# Notebook: a nanobody on ribonuclease H

The target is ribonuclease H from Chloroflexota, an enzyme family that cuts the RNA strand of RNA-DNA hybrids. The sequence used here may be a single domain of the full protein.

Target sequence: MFQVTLYSDGSCLGNPGPGGYAAVLDCNGRFKEITGGSDHTTNNRMELQAVIAGLQALKRRCLVTVVTDSQYVVTILNNGRAKANLELVKQLRQLTLHHDITVQHVPGHSGHEMNERCDRLANAAAKQRQQAVNPCQEVVPCAA

The binder is a nanobody of 112 residues, and both chains are numbered sequentially from their first residue.

Starting design: EVQLVESGGGLVQAGGSLRLSCVASGIIFSLSRLAWYRQPPGNERDWVATILADSTGYADSVKGRFTVSRDNAKNTLYLQMNSLEPEDTATYYCWDQNRNIWGQGTLVTVSS

Here is the predicted structure of the unmutated complex.
């Protein structure tokens, strides 16, 4: 069975507000980065989406170690229950049923290289969505 | 002390049905990711089914024939196996993934 480490992080500029997520999959030293964003979201939703995106990229049953600094995600991965974000939690739960899941909780901003890489990617995605929602305030008219 | 004990295995003819049980002591099943695995003779363990909260997932080879469920009042996990085939012959194991605890297994033999 393939062993994969899934590093994940979510970011939100405002809560709610523009947000981004990142997942980095490591399979035997081969990395895949996955990012995305949302114009109006929350930090917890982006944390969930990061893991969802990472799991969706897997094509077979794997032993997956999910590395996250989010206790919210840790709790949901372990017992599958939540009082909010029920649609995302159900989507995540369904994806996890097809893998062997191990969860590694790391402290935020702890110097863990791959989690810091995910943090940078998630923040960049959130800023990209912020630019789309609140376009540049330069006074240059768009001439069609 | 946490223990998982499987039961309900036995000899059955192809096309038949069996229901396996896994009784837990020392833990609360409703808060755990629970799975059935099976080990065919001479082979590695294969995933069969998983239950977490009210969601279930199945291996393609058993989907539509097997149903995983639990009874939280009895702290028991079930596997209903229908339309059994000789390829379903294996020792079946209950697994609490949260605690990484396995039962000792129950043998199912499906004869043609």
């Amino acid at each position: 069975m393939f062993q994969v480490t899934l590093y994940s992080d979510g970011s939100c500029l405002g809560n709610p507000g523009p947000g981004g997520y990142a997942a980095v999959l490591d399979c035997n030293g081969r990395f895949k980065e996955i990012t995305g964003g949302s114009d109006h979201t929350t930090n917890n939703r982006m944390e969930l989406q990061a893991v969802i995106a990472g799991l969706q990229a897997l094509k077979r049953r794997c032993l997956v170690t999910v590395v996250t600094d989010s206790q919210y995600v840790v709790t949901i991965l372990n017992n599958g229950r939540a009082k909010a974000n029920l649609e995302l939690v159900k989507q995540l739960r369904q994806l996890t049923l097809h893998h062997d899941i191990t969860v590694q909780h790391v402290p935020g901003h702890s110097g863990h290289e791959m989690n810091e890489r995910c943090d940078r990617l998630a923040n960049a995605a959130a800023k990209q969505r912020q630019q789309a929602v609140n376009p540049c305030q330069e006074v240059v008219p768009c001439a069609a | 002390e946490v223990q998982l004990v499987e039961s309900g295995g036995g000899l059955v003819q192809a096309g038949g049905s069996l229901r396996l049980s896994c009784v837990a002591s020392g833990i609360i099943f409703s808060l755990s990711r629970l799975a059935w695995y099976r080990q065919p003779p001479g082979n590695e363990r294969d995933w069969v089914a998983t239950i977490l909260a009210d969601s279930t997932g199945y291996a393609d080879s058993v989907k539509g024939r097997f149903t995983v469920s639990r009874d939280n009042a009895k702290n028991t996990l079930y596997l209903q196996m229908n339309s059994l085939e000789p390829e379903d012959t294996a020792t079946y194991y209950c697994w609490d993934q949260n605690r990484n605890i396995w039962g000792q297994g129950t043998l199912v033999t499906v004869s043609s």

The site on the target is a helical surface (L77, N78, N79, K90, R93, Q94, T96, L97) beside a strand (D100, I101), with loop residues R61, G80, R81 and H99 around it. It mixes greasy patches with strong charge: K90, R93 and R81 are positive, D100 is negative. In the starting design, the binder's CDR1 reaches L77, T96 and I101 through R33, its CDR2 lies over R93 and L97, and its CDR3 meets N78, D100 and I101.

Structures and outcomes alike are computed: each step reports a modelled change in binding, and nothing here has been measured. Each edit is made on the best design so far.

## 1. R33A

The edit replaces the CDR1 arginine at binder position 33 with alanine. Predicted binding is much weaker, and the best design so far is still the start. R33 hydrogen-bonds to the backbone of target L77 and to T96, and lies against I101. The model finds no reliable placement for A33. Alanine's side chain is short and cannot hydrogen-bond, which probably explains the loss.

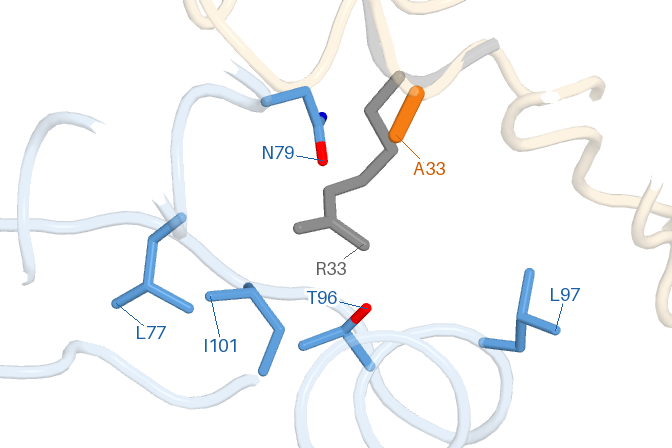
R33A, with the old side chain in gray, the new one in orange and target residues L77, N79, T96, L97 and I101 in blue. Throughout, dashed lines are the polar contacts of just the one model drawn; some don't hold up in repeat predictions, and the text doesn't count them.

## 2. N98H

In CDR3, binder N98 becomes histidine. The edited design is predicted to bind far worse, so it is set aside. N98 uses its side chain to hydrogen-bond to the backbone of target N78; H98 has no clear position in the model. Histidine is also polar, so its larger ring may be what fits badly here.

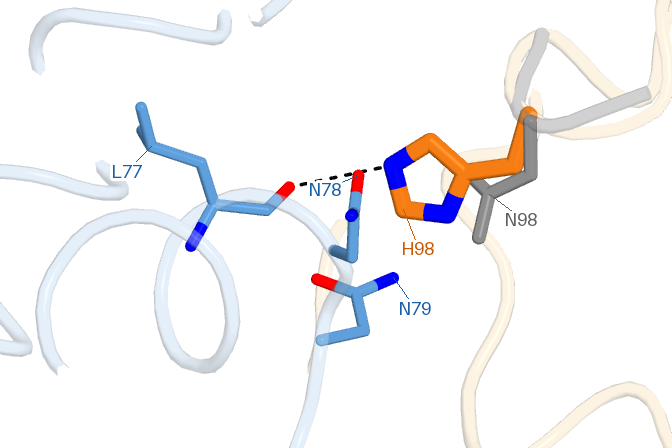
N98H, shown near target residues L77, N78 and N79.

## 3. R33S

Position 33 is edited again, this time from arginine to serine. Computed binding goes down sharply, and R33 stays. Serine can hydrogen-bond, unlike alanine, yet S33 is not placed with any confidence either. Polarity alone seems not to be enough: serine is much smaller than arginine and has no charge, and it probably cannot cover L77, T96 and I101 together.

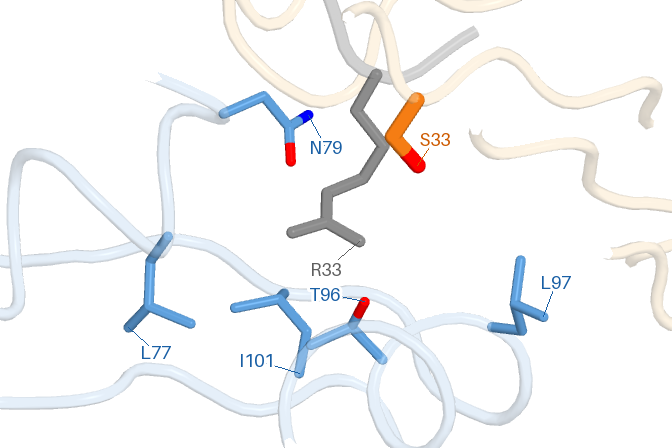
R33S, shown near target residues L77, N79, T96, L97 and I101.

## 4. D54W/S55D

Two neighboring CDR2 residues change together: D54 becomes tryptophan and S55 becomes aspartate. The pair is expected to be a much weaker binder, and neither edit is kept. Before the change, D54 forms a salt bridge with target R93, while S55 hydrogen-bonds to R93 and Q94. Afterwards neither new residue has a dependable position. Trading the acid at 54 for a bulky, uncharged ring is a likely cause, but the two edits cannot be separated here.

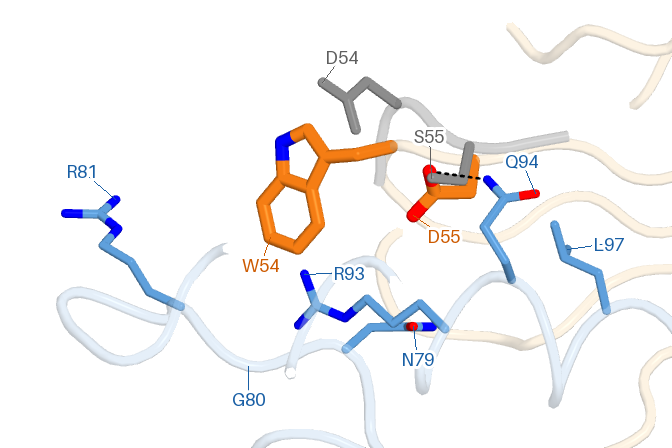
D54W and S55D, shown near target residues N79, G80, R81, R93, Q94 and L97.

## 5. D54G

Here D54 alone changes, to glycine. Predicted binding is again much weaker, and D54 is retained. Glycine has no side chain, so the salt bridge to target R93 cannot form, and the model is unsure where G54 sits. Losing a negative charge beside a positive residue is the plainest explanation.

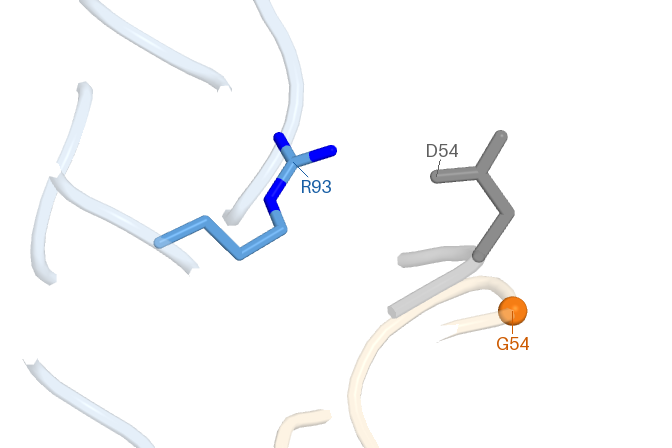
D54G, shown near target residue R93.

## 6. L52I

Binder L52, in CDR2, becomes isoleucine. This small change is predicted to bind far more weakly, and the best design so far remains the start. L52 rests against target N79, G80 and R93, whereas I52 has no trustworthy placement. The two side chains are equally greasy and similar in size, so the difference in shape may matter, though the contacts do not prove it.

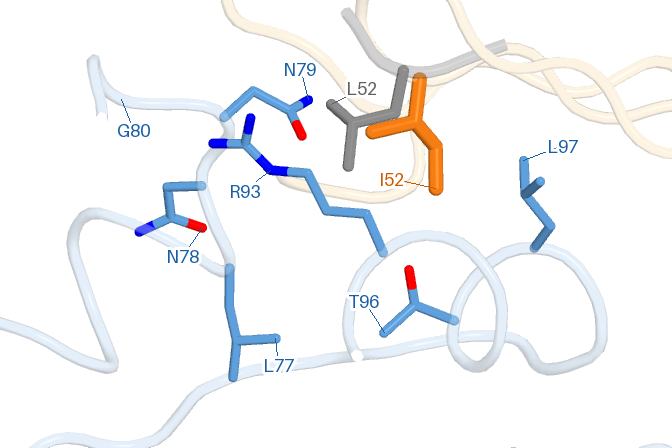
L52I, shown near target residues L77, N78, N79, G80, R93, T96 and L97.

## 7. W95N

The CDR3 tryptophan at binder position 95 becomes asparagine. The edit is predicted to bind better, and W95N is carried forward as the new best. W95 sits against target D100; N95 makes no lasting contact with the target at all. The gain therefore does not come from a new contact. Perhaps a large aromatic ring beside a charged aspartate was a poor match, and removing it relieves that.

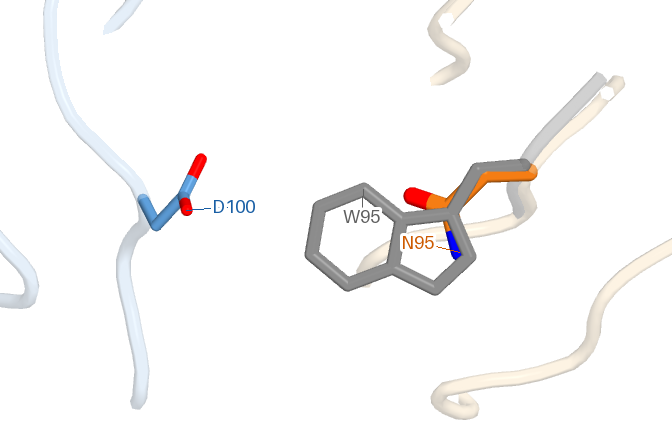
W95N, shown near target residue D100.

## 8. L31W/S32L

Two adjacent CDR1 residues change on top of W95N: L31 to tryptophan and S32 to leucine. Computed binding drops by a large margin, and both are dropped. L31 only grazes target N78 and N79, and W31 gains real contact with N79, including a hydrogen bond from its backbone. Meanwhile R33 loses its contact with I101, L52 loses G80 and A53 loses R81. The bulkier pair probably disturbs its neighbors, at a cost greater than the local gain.

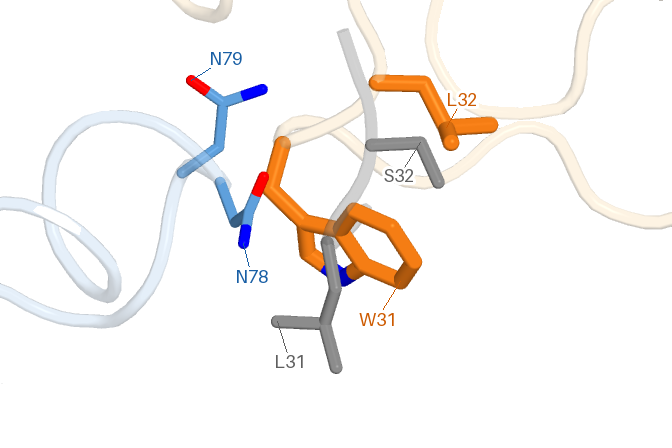
L31W and S32L, shown near target residues N78 and N79.

## 9. Q97W

Binder Q97, in CDR3, becomes tryptophan. The result is a much weaker predicted binder, and Q97 stays. Q97 lies against target D100 and hydrogen-bonds to the backbone of I101. W97 cannot be placed with confidence, and its size is the likeliest problem.

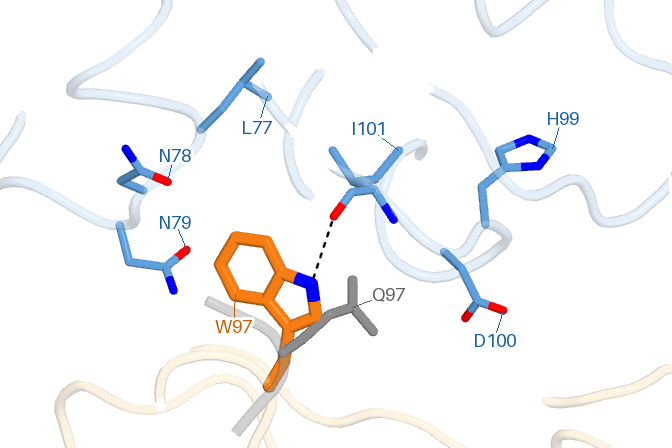
Q97W, shown near target residues L77, N78, N79, H99, D100 and I101.

## 10. G57N

Glycine 57, at the CDR2 edge of the binder, becomes asparagine. Predicted binding falls a long way, so the edit is not kept. G57 has only a glancing contact with target L97. N57 makes more contacts, with V74, N78 and the backbone of V103, but it does so in a different pose. Adding a side chain where there was none may force that shift, and the new contacts do not make up for it.

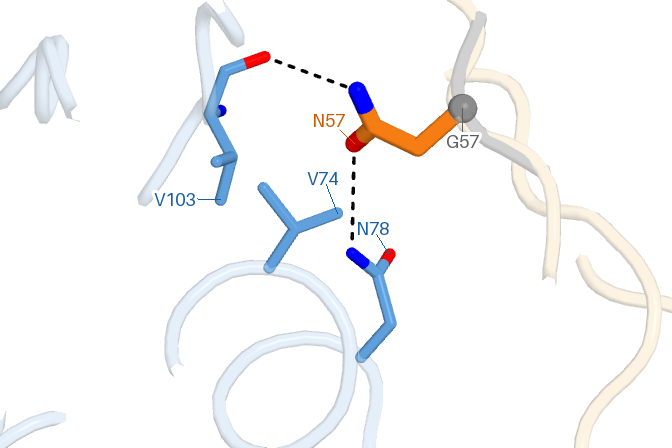
G57N, with the old binder laid onto the new pose, near target residues V74, N78 and V103.

## 11. L31Y

Position 31 returns, with tyrosine replacing leucine and nothing else changed. The edit is predicted to bind far worse, and L31 holds its place. Y31 gains contact with target N79 and R81, and T56 picks up a backbone hydrogen bond to Q94. Against that, L52 loses G80, A53 loses R81 and S55 loses its hydrogen bond to R93. As with W31, a larger ring seems to gain locally while the CDR2 contacts suffer.

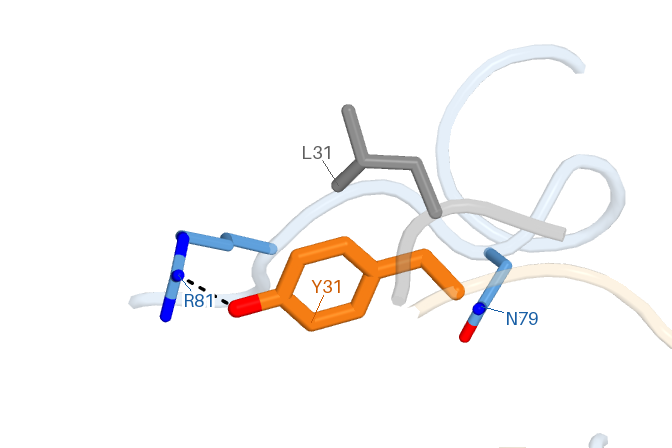
L31Y, shown near target residues N79 and R81.

## 12. L31F/S55R

This step joins L31F in CDR1 with S55R in CDR2. Together they are expected to make a much weaker binder, and neither is adopted. S55 sits against target R93 and hydrogen-bonds to R93 and Q94. Neither F31 nor R55 settles into a believable position. Placing a positive arginine near R93 invites repulsion, a likely contributor, though L31F may share the blame.

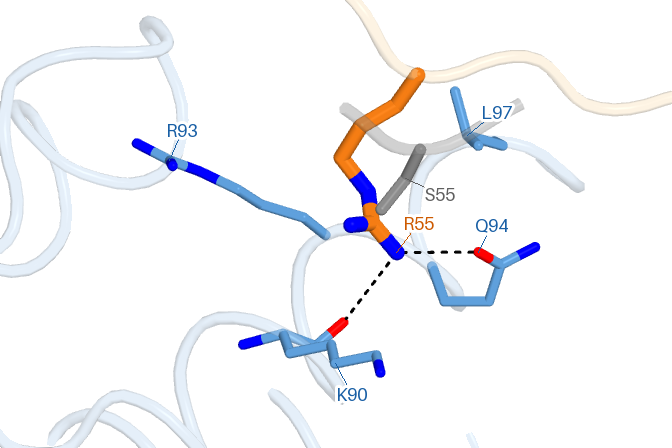
S55R, shown near target residues K90, R93, Q94 and L97.

## 13. F29I

Binder F29, in CDR1, becomes isoleucine. Predicted binding is stronger, and the best design so far now carries W95N and F29I. Neither F29 nor I29 has a steady contact with the target, so the contacts do not explain the gain. An effect within the nanobody itself is possible but not shown.

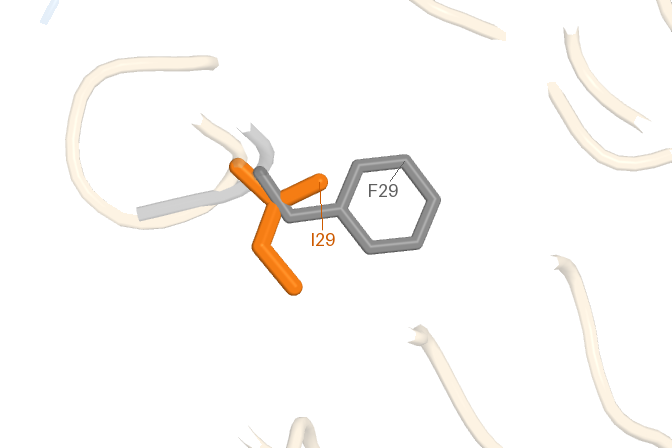
F29I, with no target residue close enough to be drawn.

## 14. S32D

S32, in CDR1, becomes aspartate. Computed binding goes down, plainly but less drastically than in many earlier steps, and S32 is kept. D32 loses the slight touch S32 had on target N78. Elsewhere Q97 gains a hydrogen bond to D100, while S30 loses its backbone hydrogen bond to R81 and N98 loses its contact with N78. The losses probably outweigh the gain.

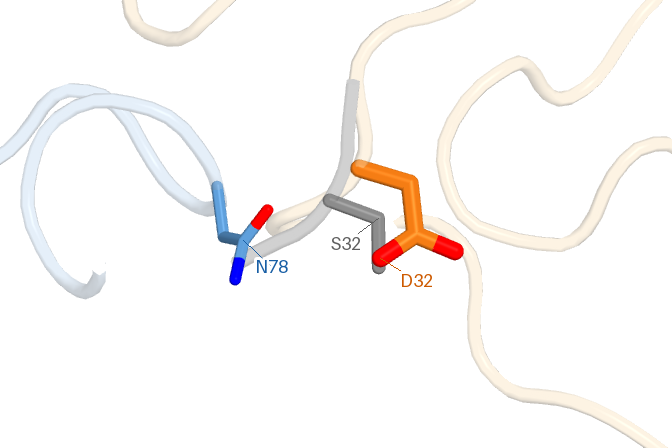
S32D, shown near target residue N78.

## 15. S55D/Q97M

Two edits arrive together: S55D in CDR2 and Q97M in CDR3. The pair is predicted to bind more tightly, and both join W95N and F29I in the new best. S55 hydrogen-bonds to target R93; D55 forms salt bridges with both K90 and R93. Q97 gives up its hydrogen bond to the backbone of I101, and M97 lies against D100 and I101 instead. A negative charge facing two positive ones suits this patch, and greasy methionine suits I101, but how much each edit contributes is unknown.

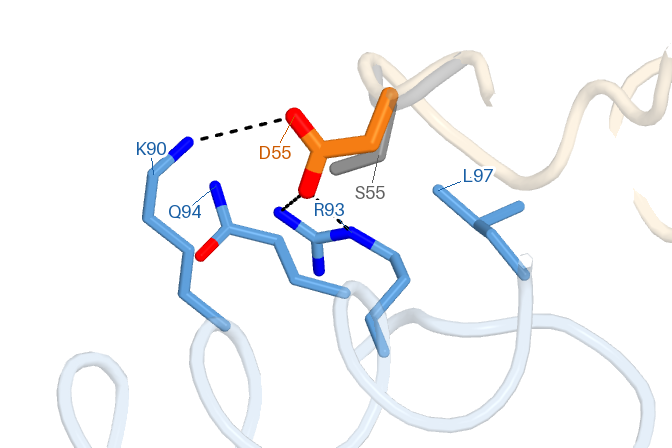
S55D, shown near target residues K90, R93, Q94 and L97.

## 16. N98G

Binder N98 becomes glycine, which removes its side chain. Predicted binding is about the same, so the edit is not carried forward. N98 hydrogen-bonds to the backbone of target N78 and rests against that residue; G98 only brushes it. That contact therefore seems to add little to the computed result.

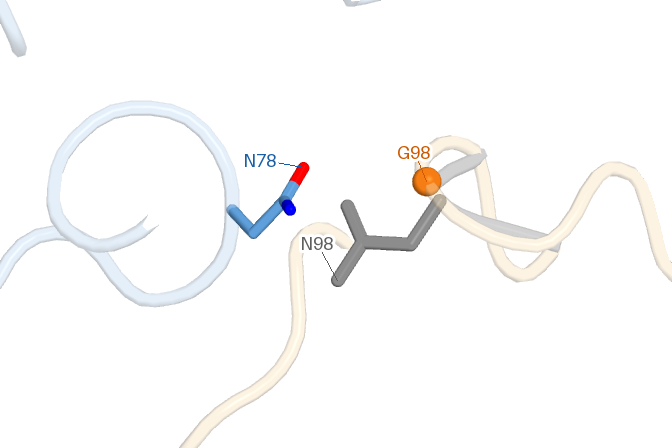
N98G, shown near target residue N78.

## The final design

The overall best is the design from step 15, carrying F29I, S55D, W95N and Q97M. It is predicted to bind far better than the start, with a confidently modelled interface.

Final design: EVQLVESGGGLVQAGGSLRLSCVASGIIISLSRLAWYRQPPGNERDWVATILADDTGYADSVKGRFTVSRDNAKNTLYLQMNSLEPEDTATYYCNDMNRNIWGQGTLVTVSS

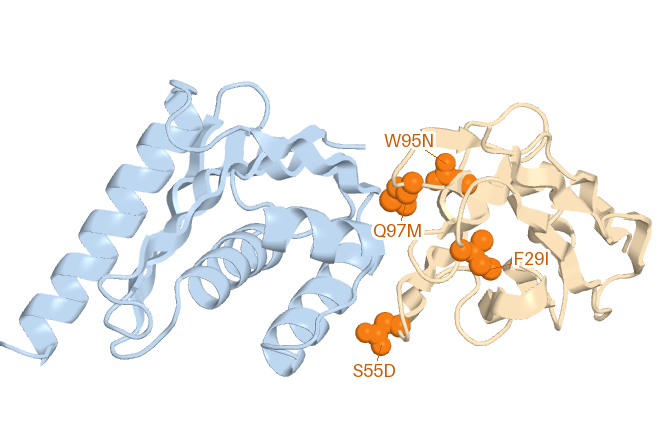
The whole final complex, with the target in pale blue, the binder in pale orange and the side chains that differ from the start as orange spheres.

## What this target wants from a binder

The predictions favor keeping a long, positively charged arginine at binder position 33, where it reaches L77, T96 and I101; both smaller replacements fail badly. They also favor negative charge in CDR2 facing K90 and R93. Removing the acid at 54 is costly by itself, and moving it to 55 while putting tryptophan at 54 does not rescue binding. With D54 in place, aspartate at 55 belongs to a winning pair. The final model, however, shows no clear contact for D54, and its value has not been retested there.

Leucine is favored at 52, against N79, G80 and R93. At 97, a flexible, greasy methionine beside D100 and I101 is part of that same winning pair, while tryptophan is poorly tolerated. Position 98 accepts glycine but not histidine, so bulk looks like a greater risk there than losing a hydrogen bond.

The predictions advise against large aromatic residues at 31, where tyrosine fails alone and tryptophan and phenylalanine fail in pairs. They also advise against a side chain at 57, at least asparagine, and aspartate at 32. The gains from W95N and F29I carry a last lesson: an edit can improve predicted binding without adding any contact with the target, and steps 8, 10 and 11 show that added contacts do not guarantee a gain.